Engineer: The target is a bacterial DUF3303 domain-containing protein.

Target sequence: MLFMVIERFKDCDPIPVYRRVRDPGITFPDGLKYLGSWIEPNFDRCFQLMECDDARLLQQWILANARDTGMTFEIVPVVTSAETREVVAPFLDQA

Starting minibinder sequence: GLEEVADRVVEVIKRYGLGELGERLKQAVKKAFSSLDEDGQRLMMATLEKLANAKTLEEVIRAAEEFARKFAHTDNELAEAINQIIRKLKAQQ

Predicted complex (target, then binder):
């Protein structure tokens, strides 16, 4: 299952987070895949795409890597556009 | 150094027919490595060595998964390359 994890930097300040990313580093528990991230140019939000079959792995990741950062999180389950096309296909021909 | 270990990792990945993905991984590793401090670089080197020394498909998958957990977050291209490699290797089991 895919999750877009929307992260907000405290006071639009990414520096404490990126210090932690460099030292001691960030790790992911087994079964939680990091697929990519994109950051707003104003340093407000980071959109981080992750995949796992157990949402508790997202809780573990937050506690292990972000607990002291002041970041806040919105966890949004998502489907790909291709998956959405498959879901909607049988409905497109209904009158 | 990094180039030599990365070349050995590419050779391991080529063993399973994924040479193009292996080369993409190498380029992404070089970029990500330059963004790490000395401790991060040492950890990345140690993790790449495990992958370079893996002998069975199972060992390669486990080492690749460990690498992804530790370093995929450093670069989107690195994440894309390593996750595709893992997916294709698992399809060969």
């Amino acid at each position: 299952m895919l999750f877009m994890v929307i992260e907000r930097f405290k006071d639009c300040d990414p520096i404490p987070v990126y210090r932690r990313v460099r030292d001691p580093g960030i790790t992911f528990p087994d079964g939680l895949k990091y697929l990519g991230s994109w950051i707003e140019p104003n340093f407000d939000r980071c959109f981080q795409l992750m995949e796992c079959d157990d949402a508790r792995l997202l809780q573990q990741w937050i506690l292990a890597n972000a607990r002291d950062t002041g970041m806040t999180f919105e966890i949004v389950p998502v489907v790909t556009s291709a998956e959405t096309r498959e879901v909607v296909a049988p409905f497109l021909d209904q009158a | 150094g990094l180039e030599e270990v990365a070349d050995r990792v590419v050779e391991v990945i080529k063993r399973y027919g994924l040479g193009e993905l292996g080369e993409r991984l190498k380029q992404a590793v070089k970029k990500a490595f330059s963004s790490l401090d000395e401790d991060g670089q040492r950890l990345m080197m140690a993790t790449l060595e495990k992958l370079a020394n893996a002998k069975t498909l199972e060992e390669v998958i486990r080492a690749a998964e460990e690498f992804a957990r530790k370093f995929a977050h450093t670069d989107n291209e690195l994440a894309e390359a390593i996750n595709q490699i893992i997916r294709k290797l698992k399809a060969q089991q």

Analyst: Every structure here is predicted, and every effect reflects a computed interface score rather than a measurement.

Engineer: What does A72K, in the binder's fourth helix, do?

Analyst: Predicted binding is reduced. A small methyl group gives way to a long, positively charged side chain. Neither the starting design nor this variant is placed reliably on the target, so contacts cannot explain the loss.

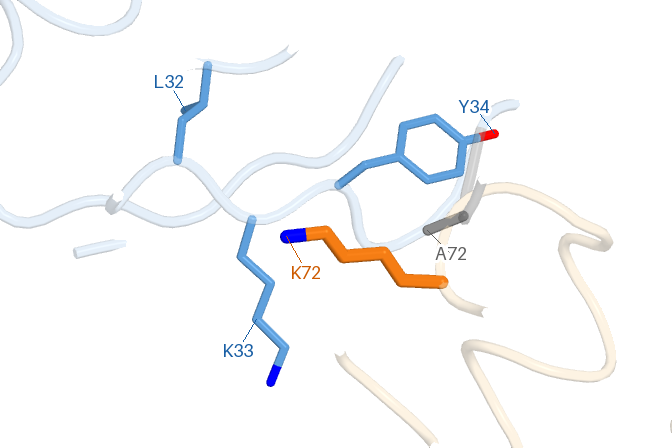
Binder edit A72K with target Leu32, Lys33 and Tyr34; close-ups show the old side chain in gray, the new one in orange and target residues in blue. Only one of the repeated predictions is pictured each time, with dashes for its possible hydrogen bonds; a bond that most other predictions lack is treated as absent in the text.

Engineer: And N83S, in the fifth helix?

Analyst: It is inferior by the score. Serine keeps the position polar but has less reach than asparagine. The binding mode remains uncertain, and the starting design stays as the parent sequence.

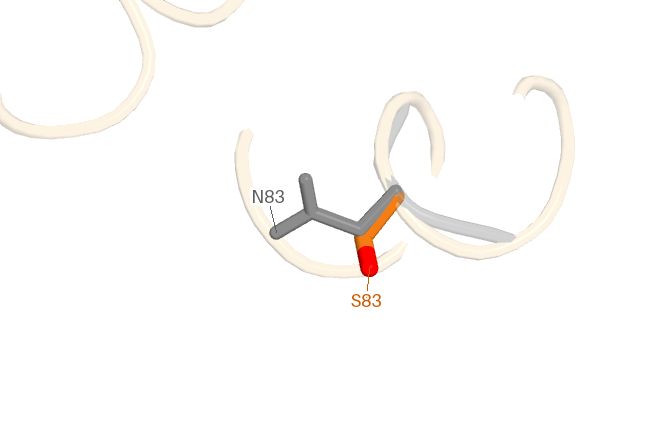
N83S, with the old binder overlaid on the new pose and no target residue close enough to draw.

Engineer: What about D37W, in a binder loop?

Analyst: That gives a predicted loss. It trades a small acid for a bulky aromatic ring, with no dependable placement to show what either touches.

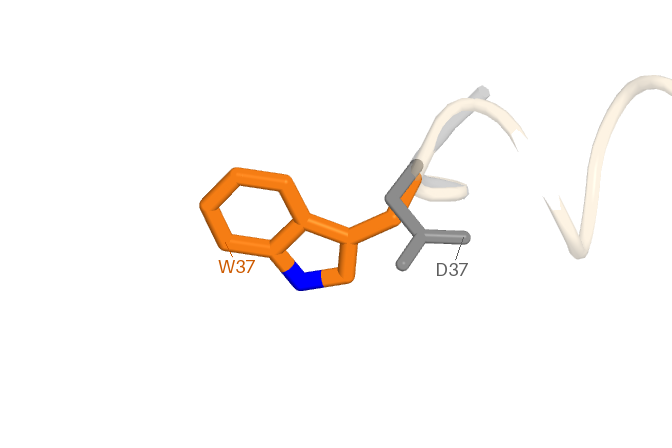
D37W, with the old binder superimposed on the new pose and no target residue nearby.

Engineer: R69E reverses a charge on the fourth helix. How does it fare?

Analyst: The variant is inferior to the parent sequence. Glutamate would prefer positive partners where arginine prefers negative ones, but neither model establishes a partner.

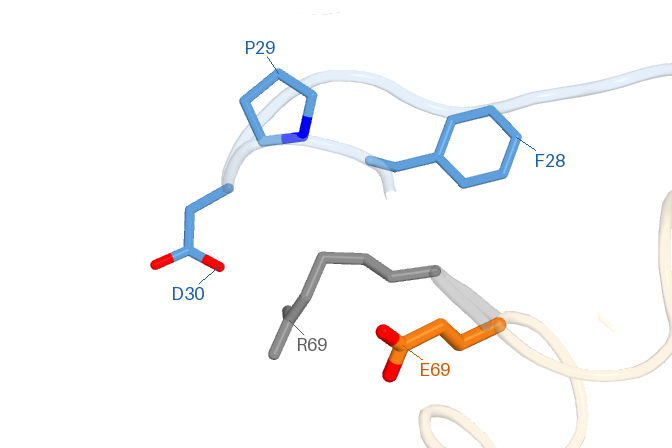
R69E beside target Phe28, Pro29 and Asp30.

Engineer: What happens with A79E, on the fifth helix?

Analyst: Predicted binding is reduced. The edit adds both size and negative charge, and the docking is too uncertain to separate their effects.

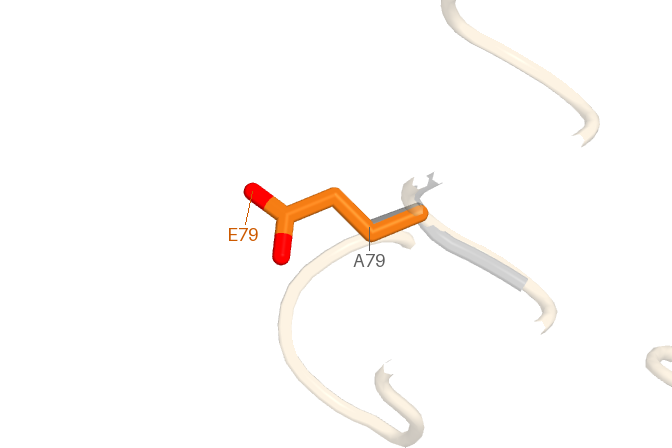
A79E, with the old binder laid over the new pose and no target residue in drawing range.

Engineer: How does N76Y compare, on the same helix?

Analyst: It is a predicted loss. A compact amide becomes a large phenolic side chain, and the binder still has no well-defined position on the target.

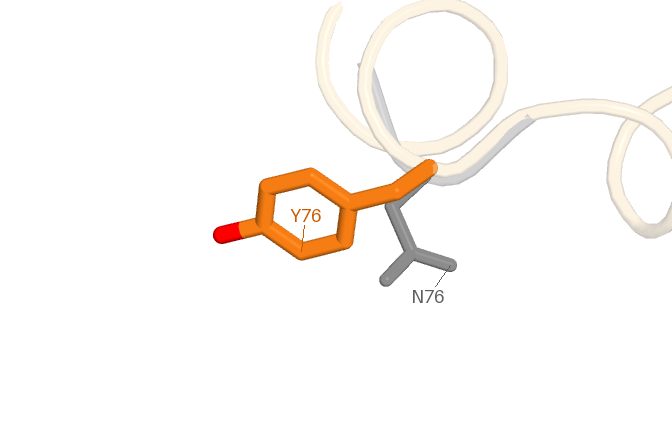
N76Y, with the old binder aligned to the new pose and no target residue close by.

Engineer: What if binder position 83 becomes hydrophobic, with N83M?

Analyst: By the score, that is inferior. Both methionine and serine fall below asparagine, which may point to a role for its amide, though no trustworthy contact supports that here.

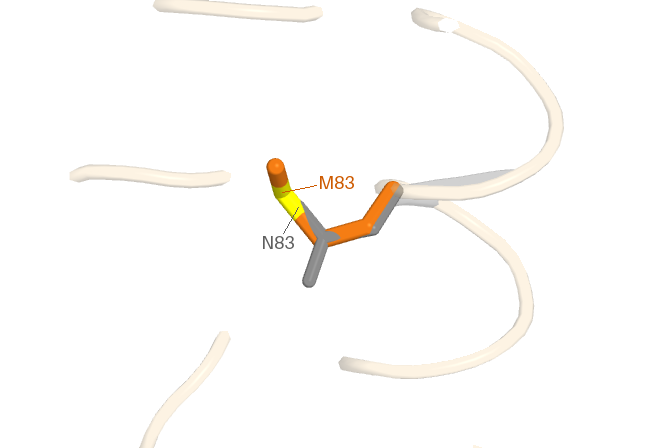
N83M, with the old binder overlaid on the new pose and no target residue near enough to show.

Engineer: How about R69K, which keeps the positive charge?

Analyst: It reduces predicted binding. Lysine has a single amine in place of arginine's broad guanidinium group. Charge alone may be insufficient, but that is tentative while the pose is unresolved.

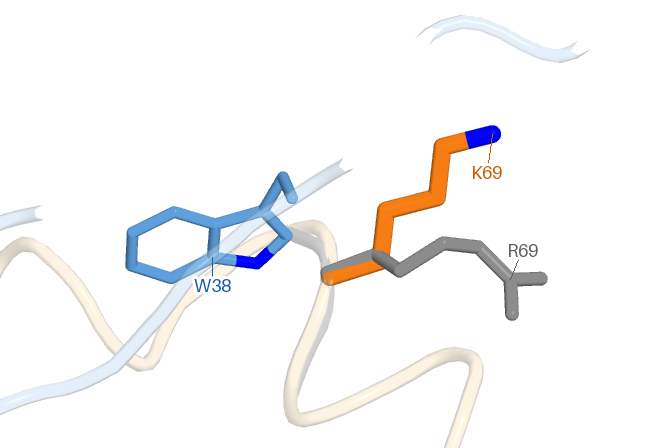
R69K with target Trp38, the old binder superimposed on the new pose.

Engineer: Back on the fourth helix, what does A72L give?

Analyst: A predicted loss. Leucine and lysine are both larger than alanine and both inferior to it, so space could be limited. The models are too unsure to confirm a clash.

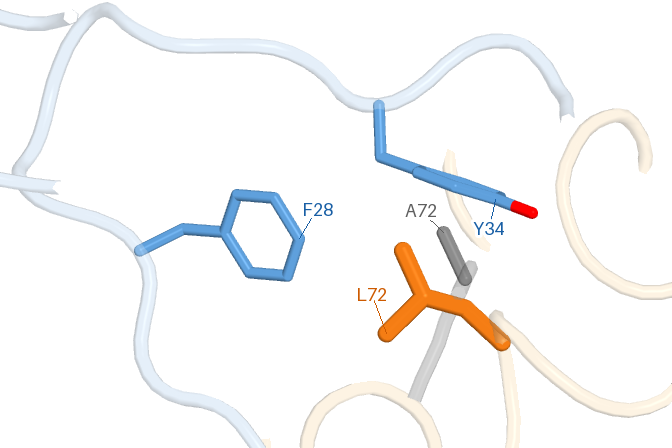
A72L near target Phe28 and Tyr34.

Engineer: And the conservative loop edit D37E?

Analyst: The score puts it below the parent sequence. The acid is retained and lengthened by one carbon, but there is no credible interface from which to read a cause.

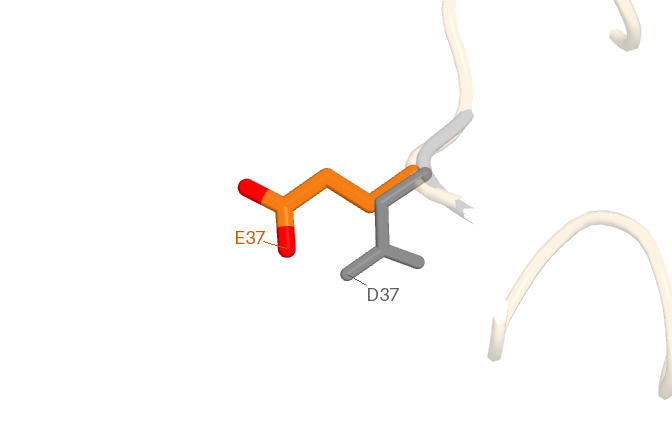
D37E, with the old binder laid over the new pose and no target residue nearby.

Engineer: What follows from H73G, in the fourth helix?

Analyst: Predicted binding is reduced. Glycine removes the imidazole ring and tends to destabilize helices. Either could matter, and the uncertain docking leaves the question open.

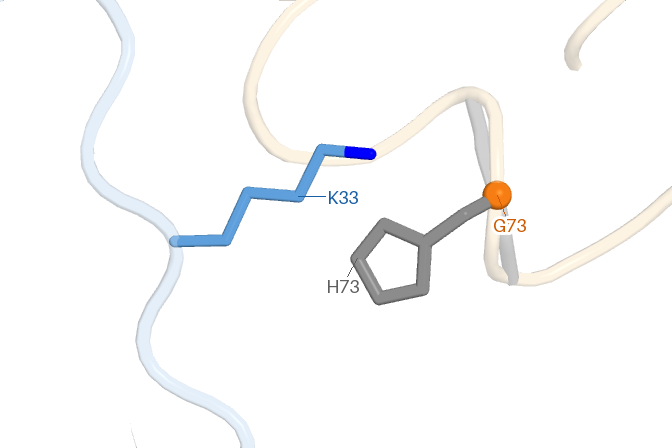
H73G with target Lys33, the old binder aligned to the new pose.

Engineer: How does A79L do?

Analyst: It is inferior by the score. As glutamate also loses here, added bulk is a possible common cause, although neither variant has a settled pose. The parent sequence is still the starting design.

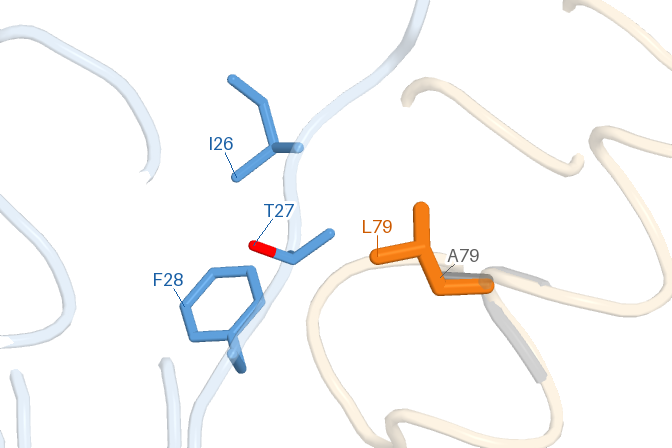
A79L with target Ile26, Thr27 and Phe28, the old binder overlaid on the new pose.

Engineer: R87D reverses a charge on the fifth helix. What is the result?

Analyst: A large predicted gain. With Arg87 the binder has no reliable placement; now it adopts a defined pose in which Asp87 forms a salt bridge with target Lys33. Plausibly, arginine is repelled by that lysine while aspartate is attracted. This variant becomes the parent sequence.

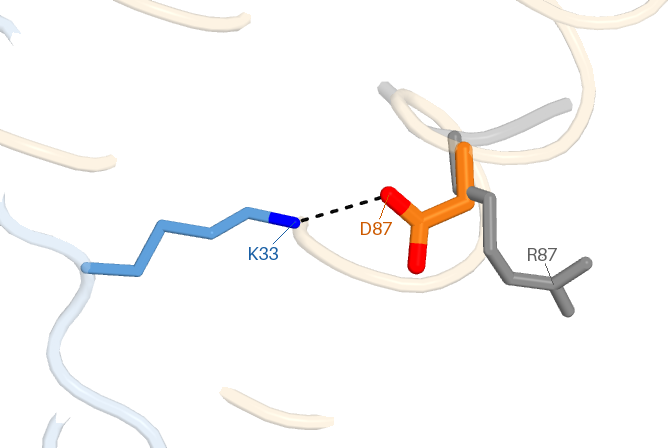
R87D beside target Lys33.

Engineer: On that background, what does R69L do?

Analyst: Predicted binding is sharply reduced. In the parent sequence, binder Arg69 rests against target Phe28 and forms a salt bridge with target Asp30. Leucine offers hydrophobic surface but no charge, and with it the whole pose becomes uncertain again. That suggests arginine helps anchor the binder, and it stays.

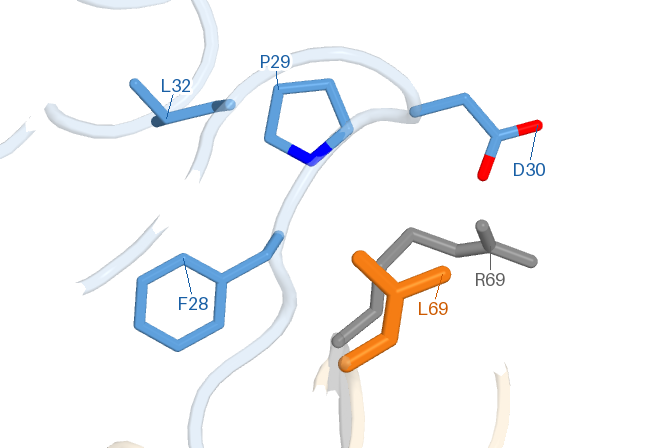
R69L with target Phe28, Pro29, Asp30 and Leu32.

Engineer: What about D37S, in the loop?

Analyst: It is superior by the score. Binder Asp37 only grazes target Arg22. Ser37 nestles against that residue, makes a backbone-to-backbone hydrogen bond and a further hydrogen bond to its main chain, and also hydrogen-bonds to target Asp23. A small, neutral hydroxyl probably approaches that acid more easily than another carboxylate does.

Other contacts appear too: binder Leu36 meets target Arg22, binder Leu43 meets target Pro24, and binder Arg69 gains a main-chain hydrogen bond with the backbone of target Phe28. The parent sequence now carries R87D+D37S.

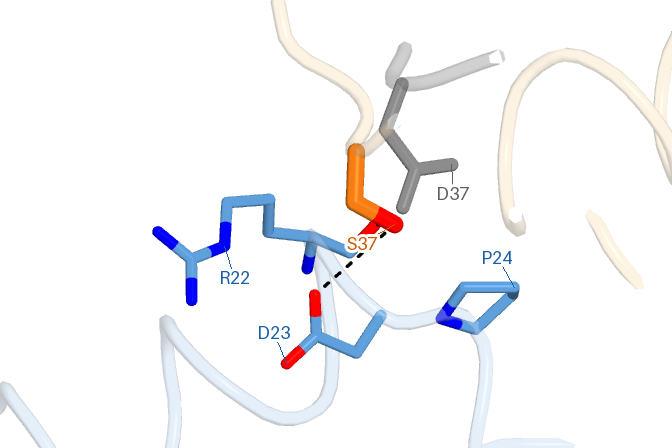
D37S with target Arg22, Asp23 and Pro24.

Engineer: How does R69I compare with that?

Analyst: It brings a predicted loss and is not kept. Binder Ile69 merely brushes target Thr27, Phe28 and Asp30, giving up the salt bridge, the close packing and the backbone hydrogen bond. With glutamate, lysine and leucine also inferior to their respective parents, the position seems to need arginine's combination of reach, shape and positive charge.

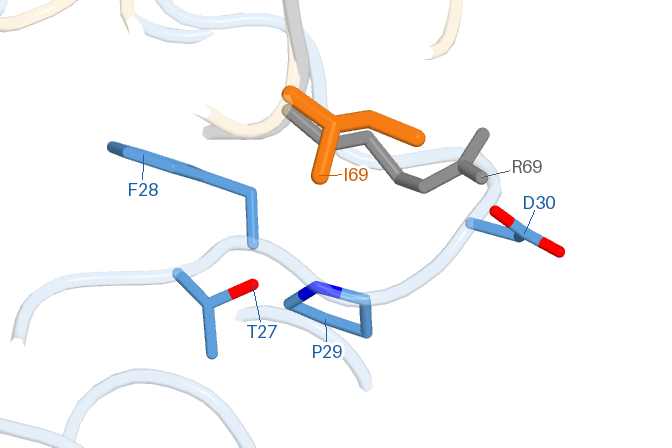
R69I with target Thr27, Phe28, Pro29 and Asp30.

Engineer: And L43W, in the third helix?

Analyst: Predicted binding is improved. Binder Leu43 lies against target Pro24, whereas Trp43 covers both Pro24 and Gly25. The broad indole likely suits this patch because proline rings pair well with aromatic faces and glycine leaves the backbone accessible. L43W joins the parent sequence.

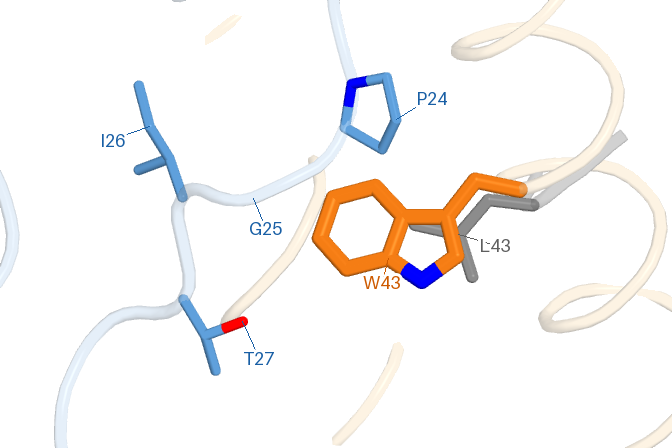
L43W with target Pro24, Gly25, Ile26 and Thr27.

Engineer: What does the loop edit L36Q do?

Analyst: It is far inferior by the score. Binder Leu36 presses against target Arg22, while Gln36 holds no consistent contact. Neighboring binder Ser37 also loses its hydrogen bonds to the target's Arg22 backbone and to Asp23. Leucine's nonpolar packing may therefore hold the loop where serine can make those bonds.

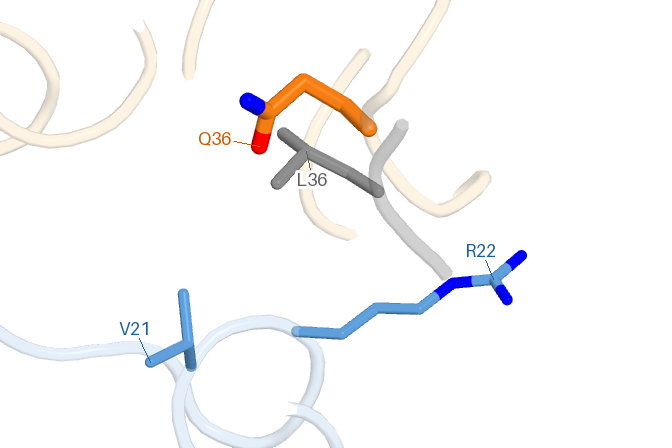
L36Q near target Val21 and Arg22.

Engineer: Which design is best overall?

Analyst: R87D+D37S+L43W, which is far superior to the start by the score and has a confidently predicted interface.

Its sequence is: GLEEVADRVVEVIKRYGLGELGERLKQAVKKAFSSLSEDGQRWMMATLEKLANAKTLEEVIRAAEEFARKFAHTDNELAEAINQIIDKLKAQQ

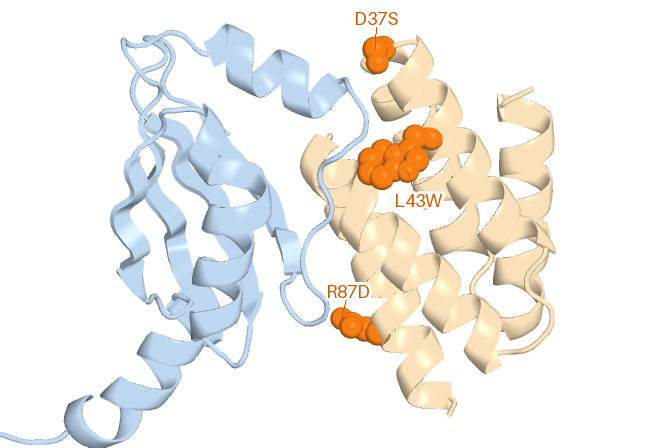
The whole final complex, with the target in pale blue, the binder in pale orange and the side chains changed by R87D+D37S+L43W as orange spheres.

Engineer: What does this target want from a binder?

Analyst: The predictions favor complementary charges: an acid at binder position 87 for target Lys33, and arginine at binder position 69 for target Asp30 and Phe28. Along the target's stretch from Arg22 to Gly25, they favor a hydrophobic leucine at binder position 36, a small neutral hydrogen-bonding residue at 37 and a broad aromatic at 43.

The final model shows further support. Binder His73 sits among target Val21, Ile26, Phe28 and Tyr34, and binder Ala72 and Ala79 lie against that same tyrosine. Binder Asn76 contacts target Gly36 and hydrogen-bonds to target Tyr34 and the backbone of target Ser37, while binder Asn83 bonds to the Tyr34 backbone. Keeping this ring, the small alanines and the amides looks favorable, though their replacements are compared only in designs with uncertain poses. Binder Asp39 and Lys70 touch target Pro24 and Thr27 respectively, but no variant tests them.

For predicted binding, the main things to avoid are a positive charge facing target Lys33, the loss of binder Arg69, an acid at binder position 37 and a polar replacement for binder Leu36.